Target, a cytoplasmic protein from Rathayibacter (possibly a single domain of it): MDPDALEQLLTDLPGAEPGFPFGPGTRVWKVGGKVFALESELRGRACISVKALPENVVHLVAGVDGVDPGYHLNKTHWVTVDLARVDPGLAGELVQESHAIIVAKLPRRLRLSLDGTSSGSLSEDD

Starting design, a 63-residue minibinder: GDEKFEEYDELFDELVELFEKAGTSEFNLEKVEKIYKRYKEAVPKEESLYVDKRMEELKKKYQ

The site on the target combines strand residues, including V35 and L38, with loops carrying P21, F22 and the stretch from Y71 to H77. Its nonpolar side chains are accompanied by several lysines.

The binder meets this site with helices 1 and 3. On helix 1, F12, V16 and F19 cover the hydrophobic patch formed by target P21, F22 and V35. Binder D9 and E20 form salt bridges with target K51 and K30, respectively, and binder D13 hydrogen-bonds to the backbone of target V35. On helix 3, Y50 lies among target F22, L38, Y71, H72 and L73, while binder E47 and R54 hydrogen-bond to the target's backbone.

All structures, and the direction of every change in binding, are computed predictions that no measurement has confirmed. Each variant is made from the best design so far, called the parent, and is compared with it. Replacements always refer to the binder.

## Variant 1: E46S

E46S, on helix 3, is predicted to be tolerated, ranking about level with the parent. The glutamate only grazes target H72 and K75, whereas the serine hydrogen-bonds to H72 through its own backbone. That bond uses no serine side-chain atom and brings no evident gain. The starting design remains the parent.

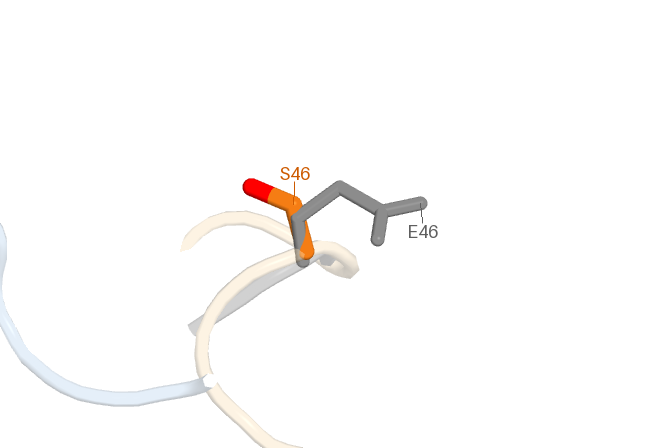
Close-up of E46S, with the old side chain in gray and the new one in orange; target residues, blue in the close-ups, are too distant to be drawn here. In every panel, a dashed line is a polar contact in that particular model; some don't hold up in repeat predictions, and the text doesn't count them.

## Variant 2: F5M+E17D

F5M+E17D, both on helix 1, has a neutral predicted effect. Methionine rests against target T76 and H77 as phenylalanine does, and the shorter acid at position 17 stays at the fringe of target K30. Both replacements preserve the general chemistry and the contacts, which probably explains the tie. Neither is kept.

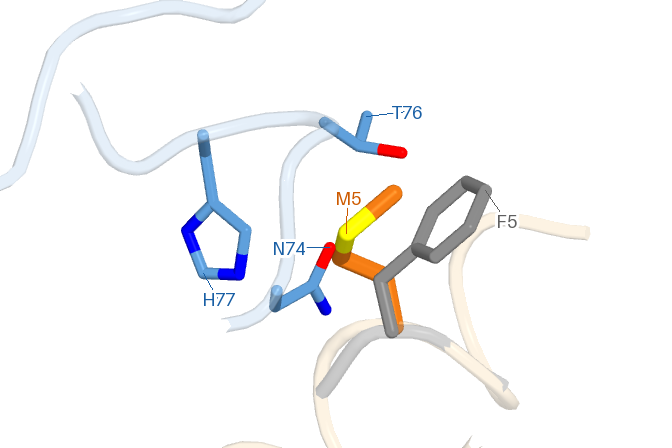
F5M beside target N74, T76 and H77.

## Variant 3: E17Q

E17Q ranks about the same as the parent. A marginal contact with target K30 gives way to a hydrogen bond with the backbone of target G33. An amide can donate a hydrogen bond where a carboxylate cannot, but an exposed bond competes with water and may be worth little. Binder E17 stays.

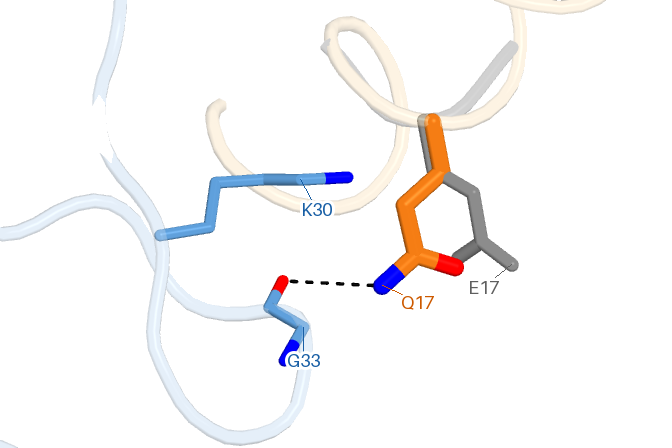
E17Q with target K30 and G33.

## Variant 4: E47N+Y50L

The helix 3 pair E47N+Y50L is predicted to be tolerated, without improvement. Binder E47 lies along target L73, N74 and K75 and bonds to the K75 backbone; asparagine has just a hydrogen bond to K75. Of the tyrosine's broad contacts, leucine retains only target F22.

Elsewhere, binder F5 gains contact with target N74, including a backbone hydrogen bond, while binder R54 stops leaning on target P21. The contacts do not readily explain why so much can be shed at no predicted cost. The parent is unchanged.

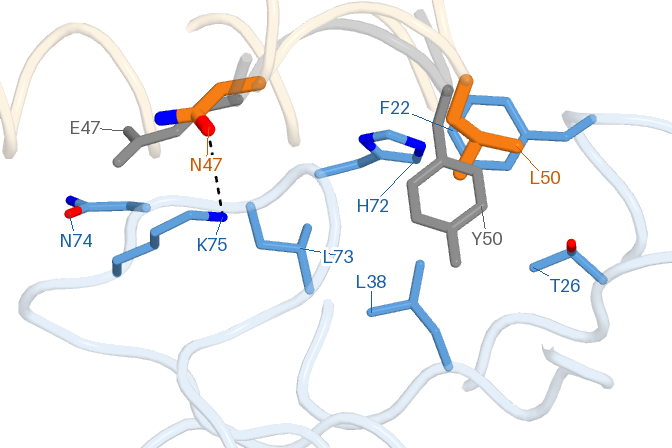
E47N+Y50L among target F22, L38, H72, L73, N74 and K75.

## Variant 5: E57Y

E57Y, on helix 3, makes no appreciable difference in silico. The glutamate only brushes target F22, and the tyrosine finds no lasting partner. The position seems too peripheral for an aromatic ring to exploit the hydrophobic patch, and the replacement is dropped.

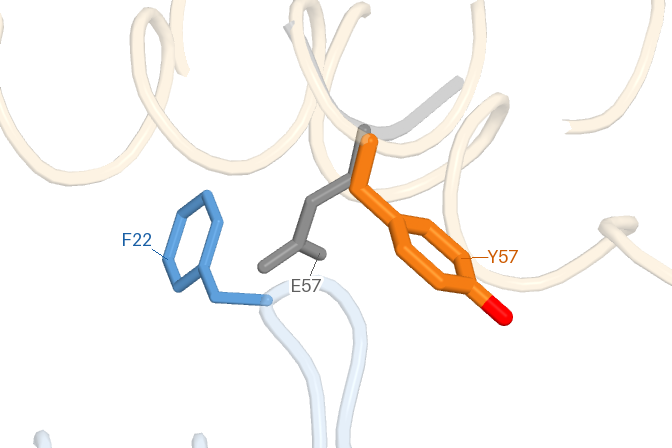
E57Y and target F22.

## Variant 6: R54L

R54L is predicted to bind far worse. Arginine lies against target P21 and F22 and hydrogen-bonds to the P21 backbone. Leucine keeps only the contact with F22, and binder V51 loses its own contact with that ring.

Arginine offers both a long nonpolar stem and a tip that donates hydrogen bonds. Leucine lacks the reach and the donor, so it probably cannot secure helix 3 to this target loop. Binder R54 is retained.

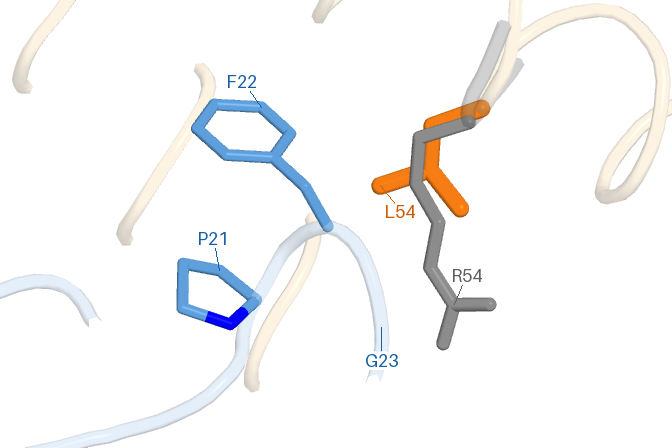
R54L next to target P21, F22 and G23.

## Variant 7: E20L+Y50R

E20L+Y50R outperforms the parent in silico. Position 20 gives up its salt bridge to target K30, but leucine fits against target G19, P21 and K30, extending the nonpolar face of helix 1. At position 50, arginine keeps the tyrosine's contacts with target F22, L38 and H72, loses L73, and now meets Y71 through a hydrogen bond to its backbone.

Binder Y8 and D9 also gain hydrogen bonds to target N74, while binder R54 loses its nonpolar contact with target P21. Either replacement could supply the benefit, and this variant cannot separate them. Both are carried forward in the new parent.

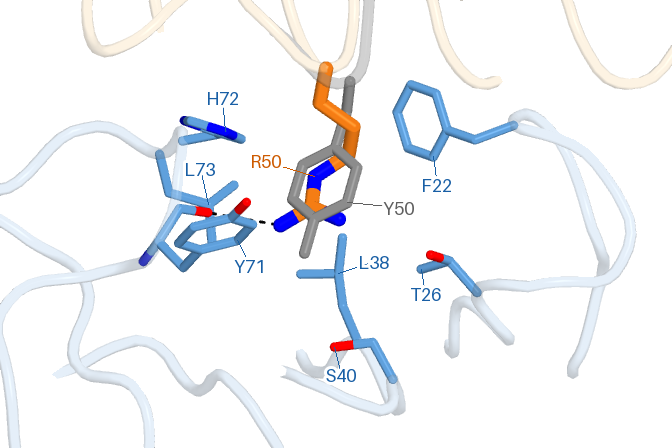
Y50R with target residues including F22, L38, Y71, H72 and L73.

## Variant 8: R50K

The predicted effect of R50K is negative. Lysine still reaches target F22 and L38, but loses the contact with H72 and the bond to the Y71 backbone. Hydrogen bonds from binder Y8 and D9 to target N74, and from the binder E46 backbone to target H72, also disappear.

Positive charge alone therefore seems insufficient. Arginine's flat guanidinium group probably offers a shape and bonding geometry that lysine's amine cannot match. The parent keeps R50.

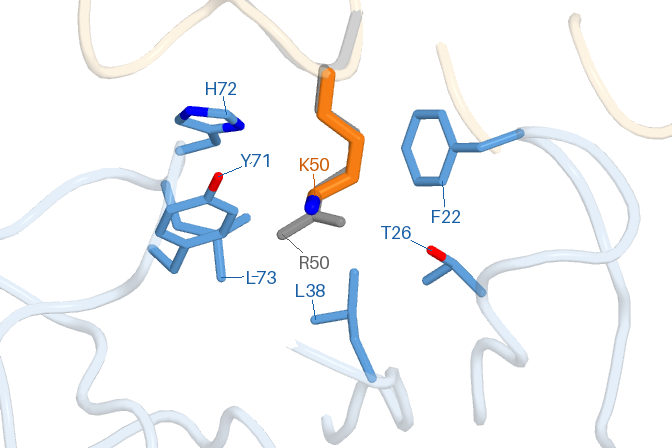
R50K amid target F22, L38, Y71 and H72.

## Variant 9: F5L+L20K

F5L+L20K ranks far lower than the parent. Before the change, binder F5 touches target H77, and binder L20 sits against target G19, P21 and K30. Afterwards the binder cannot be placed reliably, so there are no new contacts to interpret. A lysine beside target K30 could be repelled, but the smaller side chain at position 5 may also contribute. The pair is discarded.

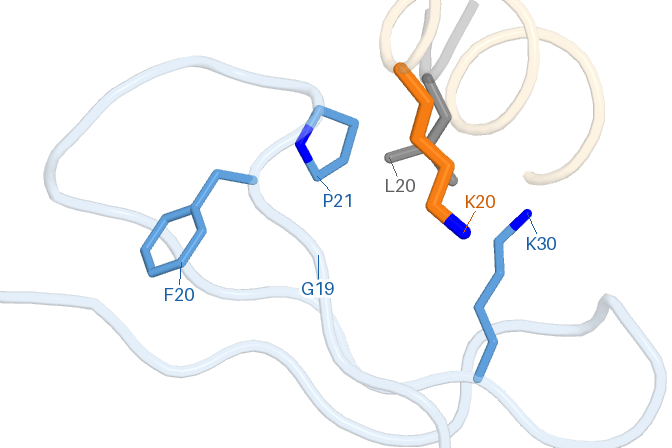
L20K with target G19, F20, P21 and K30.

## Variant 10: L20A+R50E

L20A+R50E is predicted to be damaging. Alanine gives up the leucine's contacts, apart from a faint touch on target P21. Glutamate stays against target F22 and hydrogen-bonds to T26, but loses L38, H72 and the Y71 backbone. Binder Y8 and D9 again lose their bonds to target N74. Both a smaller nonpolar surface and a reversed charge are plausible causes, and neither replacement is kept.

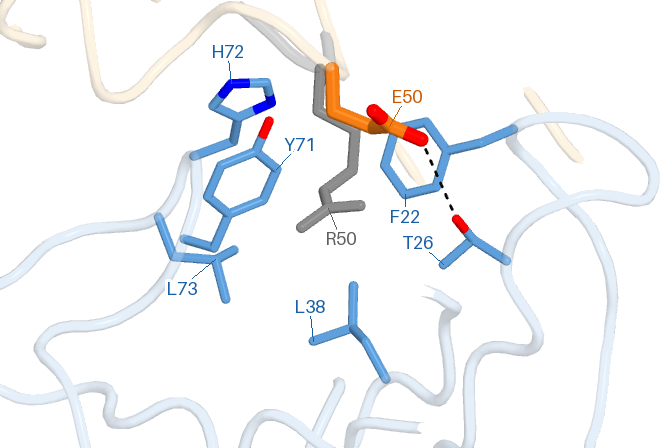
R50E with target F22, T26, L38, Y71 and H72.

## Variant 11: D9E

D9E, on helix 1, is predicted to bind better. Aspartate forms a salt bridge with target K51 and hydrogen bonds with N74 and H77; glutamate keeps only the salt bridge. Binder F5 now also touches target K51, and binder E46 settles against target H72 and bonds to its backbone. Meanwhile binder Y8 lets go of target N74, and binder F12 of target L73.

The extra methylene may let the salt bridge form with both helices better seated. Simply tallying hydrogen bonds would mislead here. This variant becomes the parent.

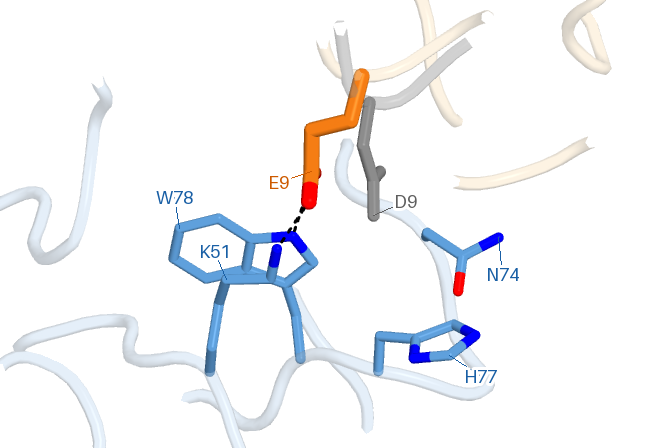
D9E near target K51, N74, H77 and W78.

## Variant 12: R50E

On its own, R50E underperforms the parent in silico. Glutamate touches target H72 but loses F22, L38 and the bond to the Y71 backbone. The losses spread to the salt bridge between binder E6 and target K105, the contact of binder V16 with target F22, and the bond from the binder E46 backbone to target H72.

A carboxylate cannot donate a hydrogen bond to a backbone carbonyl, and the shorter side chain probably fills this space poorly. Arginine stays.

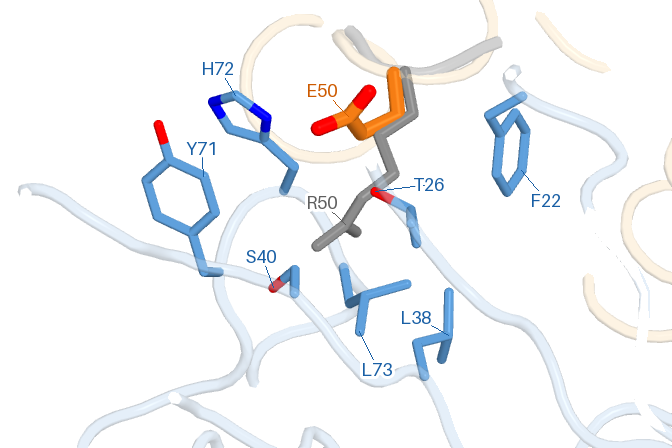
R50E with target residues including F22, L38, S40, Y71 and H72.

## Variant 13: E9W+F12I

For E9W+F12I, the predicted effect is strongly negative. Tryptophan lies against target N74 and W78 but forfeits the salt bridge to K51. Isoleucine makes no persistent contact, where phenylalanine reaches target F22 and V35. Contacts also shift at binder V16, E47 and R50.

A charge pair and an aromatic contact vanish together, so their shares of the damage are unknown. The parent stands.

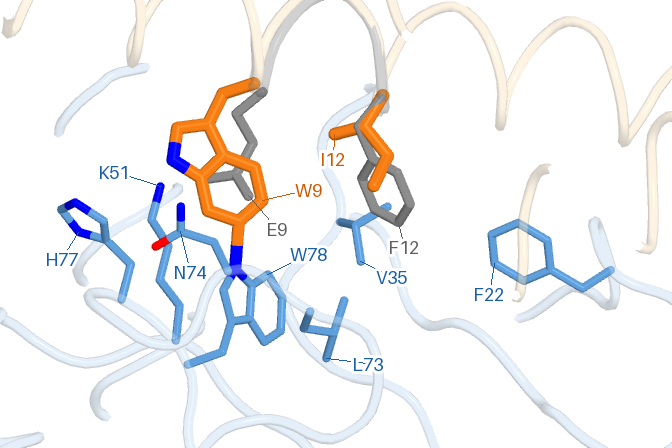
E9W+F12I with target F22, V35, K51, N74 and W78.

## Variant 14: F5D+R50L

F5D+R50L ranks lower and is not adopted. Binder F5 rests on target K51, N74 and H77; aspartate leaves K51, stays against H77, and hydrogen-bonds to N74 and H77. Leucine at position 50 holds only target F22. Binder E46 loses hydrogen bonds to target H72, and binder E6 its salt bridge, although binder E9, F12 and E47 gain contacts.

The earlier replacements of R50 make leucine the likelier cause, but this pair alone cannot establish that.

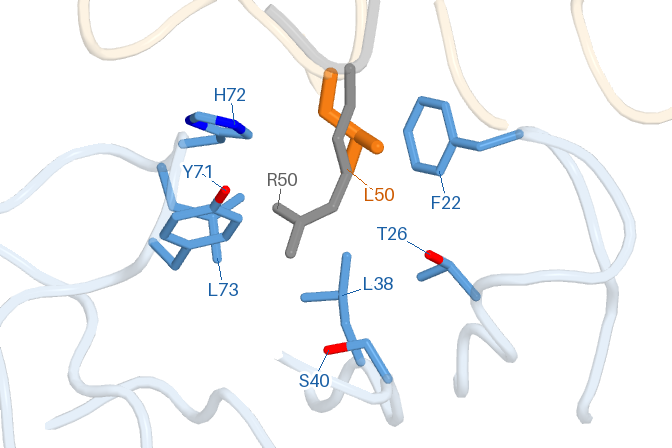
R50L among target F22, L38, Y71 and H72.

## Variant 15: E57L

E57L is predicted to bind about as well as the parent. The glancing contact with target F22 goes, and leucine, like tyrosine before it, makes no stable contact in return. Added hydrophobicity apparently has nothing to act on here, so binder E57 remains.

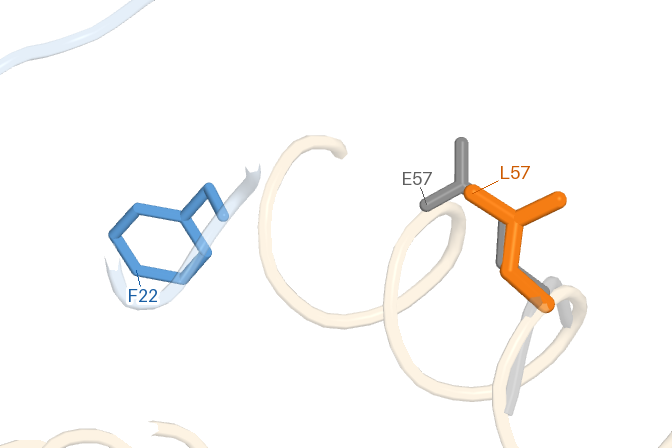
E57L and target F22.

## Variant 16: F5D

F5D alone is predicted to be tolerated. The ring's contacts with target K51, N74 and H77 are exchanged for hydrogen bonds to N74 and H77. Binder E9, F12 and E47 gain contacts with target N74, L73 and K75, respectively, while binder E6 loses target K105.

These polar neighbors seem to accept either a ring or a hydrogen-bonding partner. The tie also points to R50L as the damaging part of variant 14. The parent keeps F5.

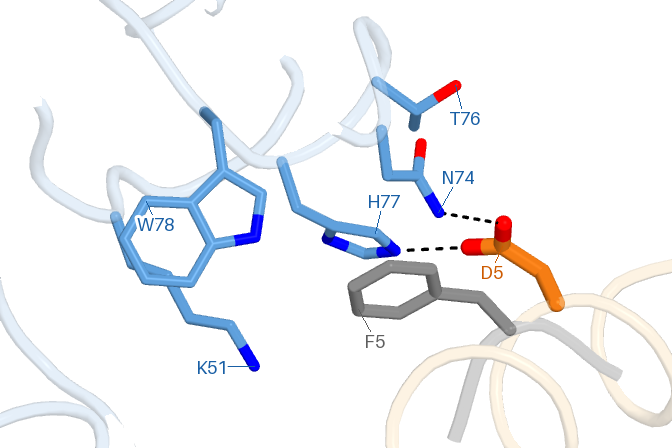
F5D beside target K51, N74, T76, H77 and W78.

## Variant 17: E6L

With E6L, on helix 1, the ranking is essentially unchanged. The salt bridge to target K105 disappears, leucine finds no regular partner, and binder F5 slips off target K51. The bridge probably contributes little, as is common for charge pairs exposed to water. The replacement is not carried forward.

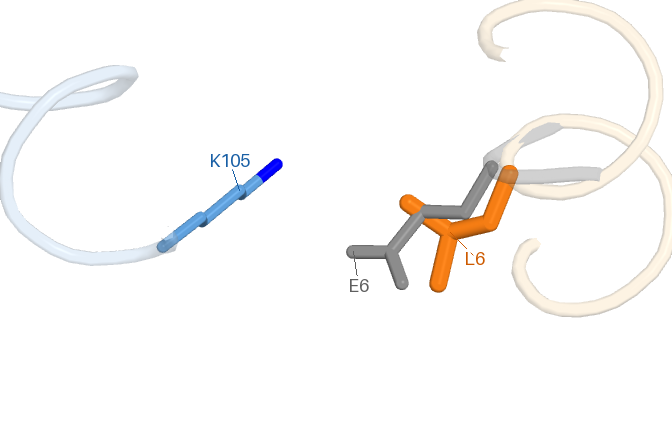
E6L with target K105.

## Variant 18: Y8Q

Y8Q, on helix 1, is predicted to be advantageous. In the parent, the tyrosine no longer has a consistent target contact, and glutamine only skims target N74. Binder E9 now lies against target K51 in addition to forming its salt bridge, while binder E47 loses its bond to the target K75 backbone.

Removing an idle, bulky ring may help the neighboring salt bridge settle, though these small changes do not clearly explain the gain. This variant becomes the parent.

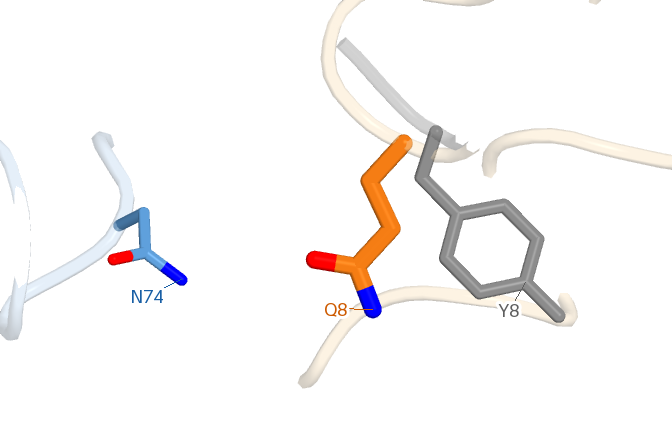
Y8Q near target N74.

## Variant 19: E47D

The predicted effect of E47D is neutral. Glutamate touches target L73 and N74; aspartate keeps L73, loses N74 and forms a salt bridge with K75. Binder F12 also regains target L73. Gains and losses appear to balance, and the parent is retained.

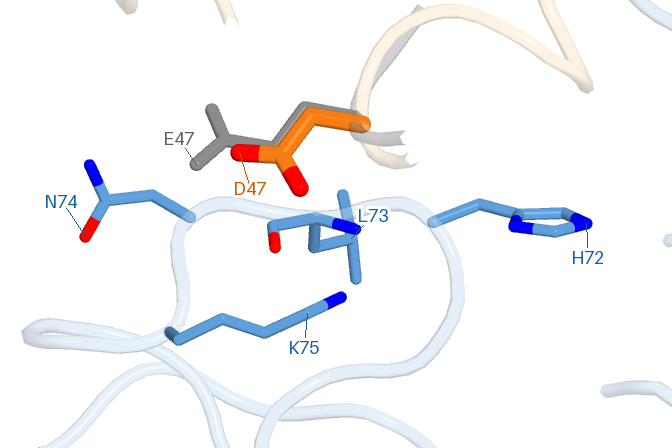
E47D with target H72, L73, N74 and K75.

## The final design and what the target wants

The best design is variant 18, which carries Y8Q+D9E+E20L+Y50R. It ranks far higher than the starting design, and its interface is predicted with confidence.

Final sequence: GDEKFEEQEELFDELVELFLKAGTSEFNLEKVEKIYKRYKEAVPKEESLRVDKRMEELKKKYQ

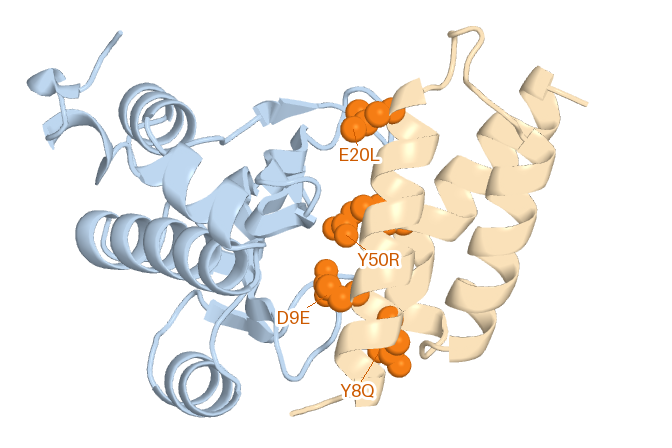
The whole final complex, with the target in pale blue, the binder in pale orange and the side chains that differ from the start as orange spheres.

The predictions favor a nonpolar binder face over target P21, F22 and V35, supplied by binder F12, V16, F19, L20 and V51. The support for F12 and L20 comes from paired replacements, and that for the others from modelled contacts alone.

The clearest preferences are for arginine at binder positions 50 and 54. Each lies against target F22 and hydrogen-bonds to the target's backbone, at Y71 and P21 respectively. At binder position 9, glutamate is favored over aspartate as the partner of target K51, and with it in place glutamine is favored over tyrosine at position 8. Binder D13 and E46 add modelled hydrogen bonds at target V35 and H72. Binder positions 6, 17, 46, 47 and 57 accept the replacements tried without predicted gain, and position 5 accepts methionine or aspartate.

The predictions argue against replacing binder R50 with lysine, glutamate or leucine, or R54 with leucine. They also disfavor the combinations that put lysine or alanine at position 20, or that remove both the acid at 9 and the ring at 12. Overall, they favor keeping the target's hydrophobic patch covered, with long polar side chains that reach its backbone and K51.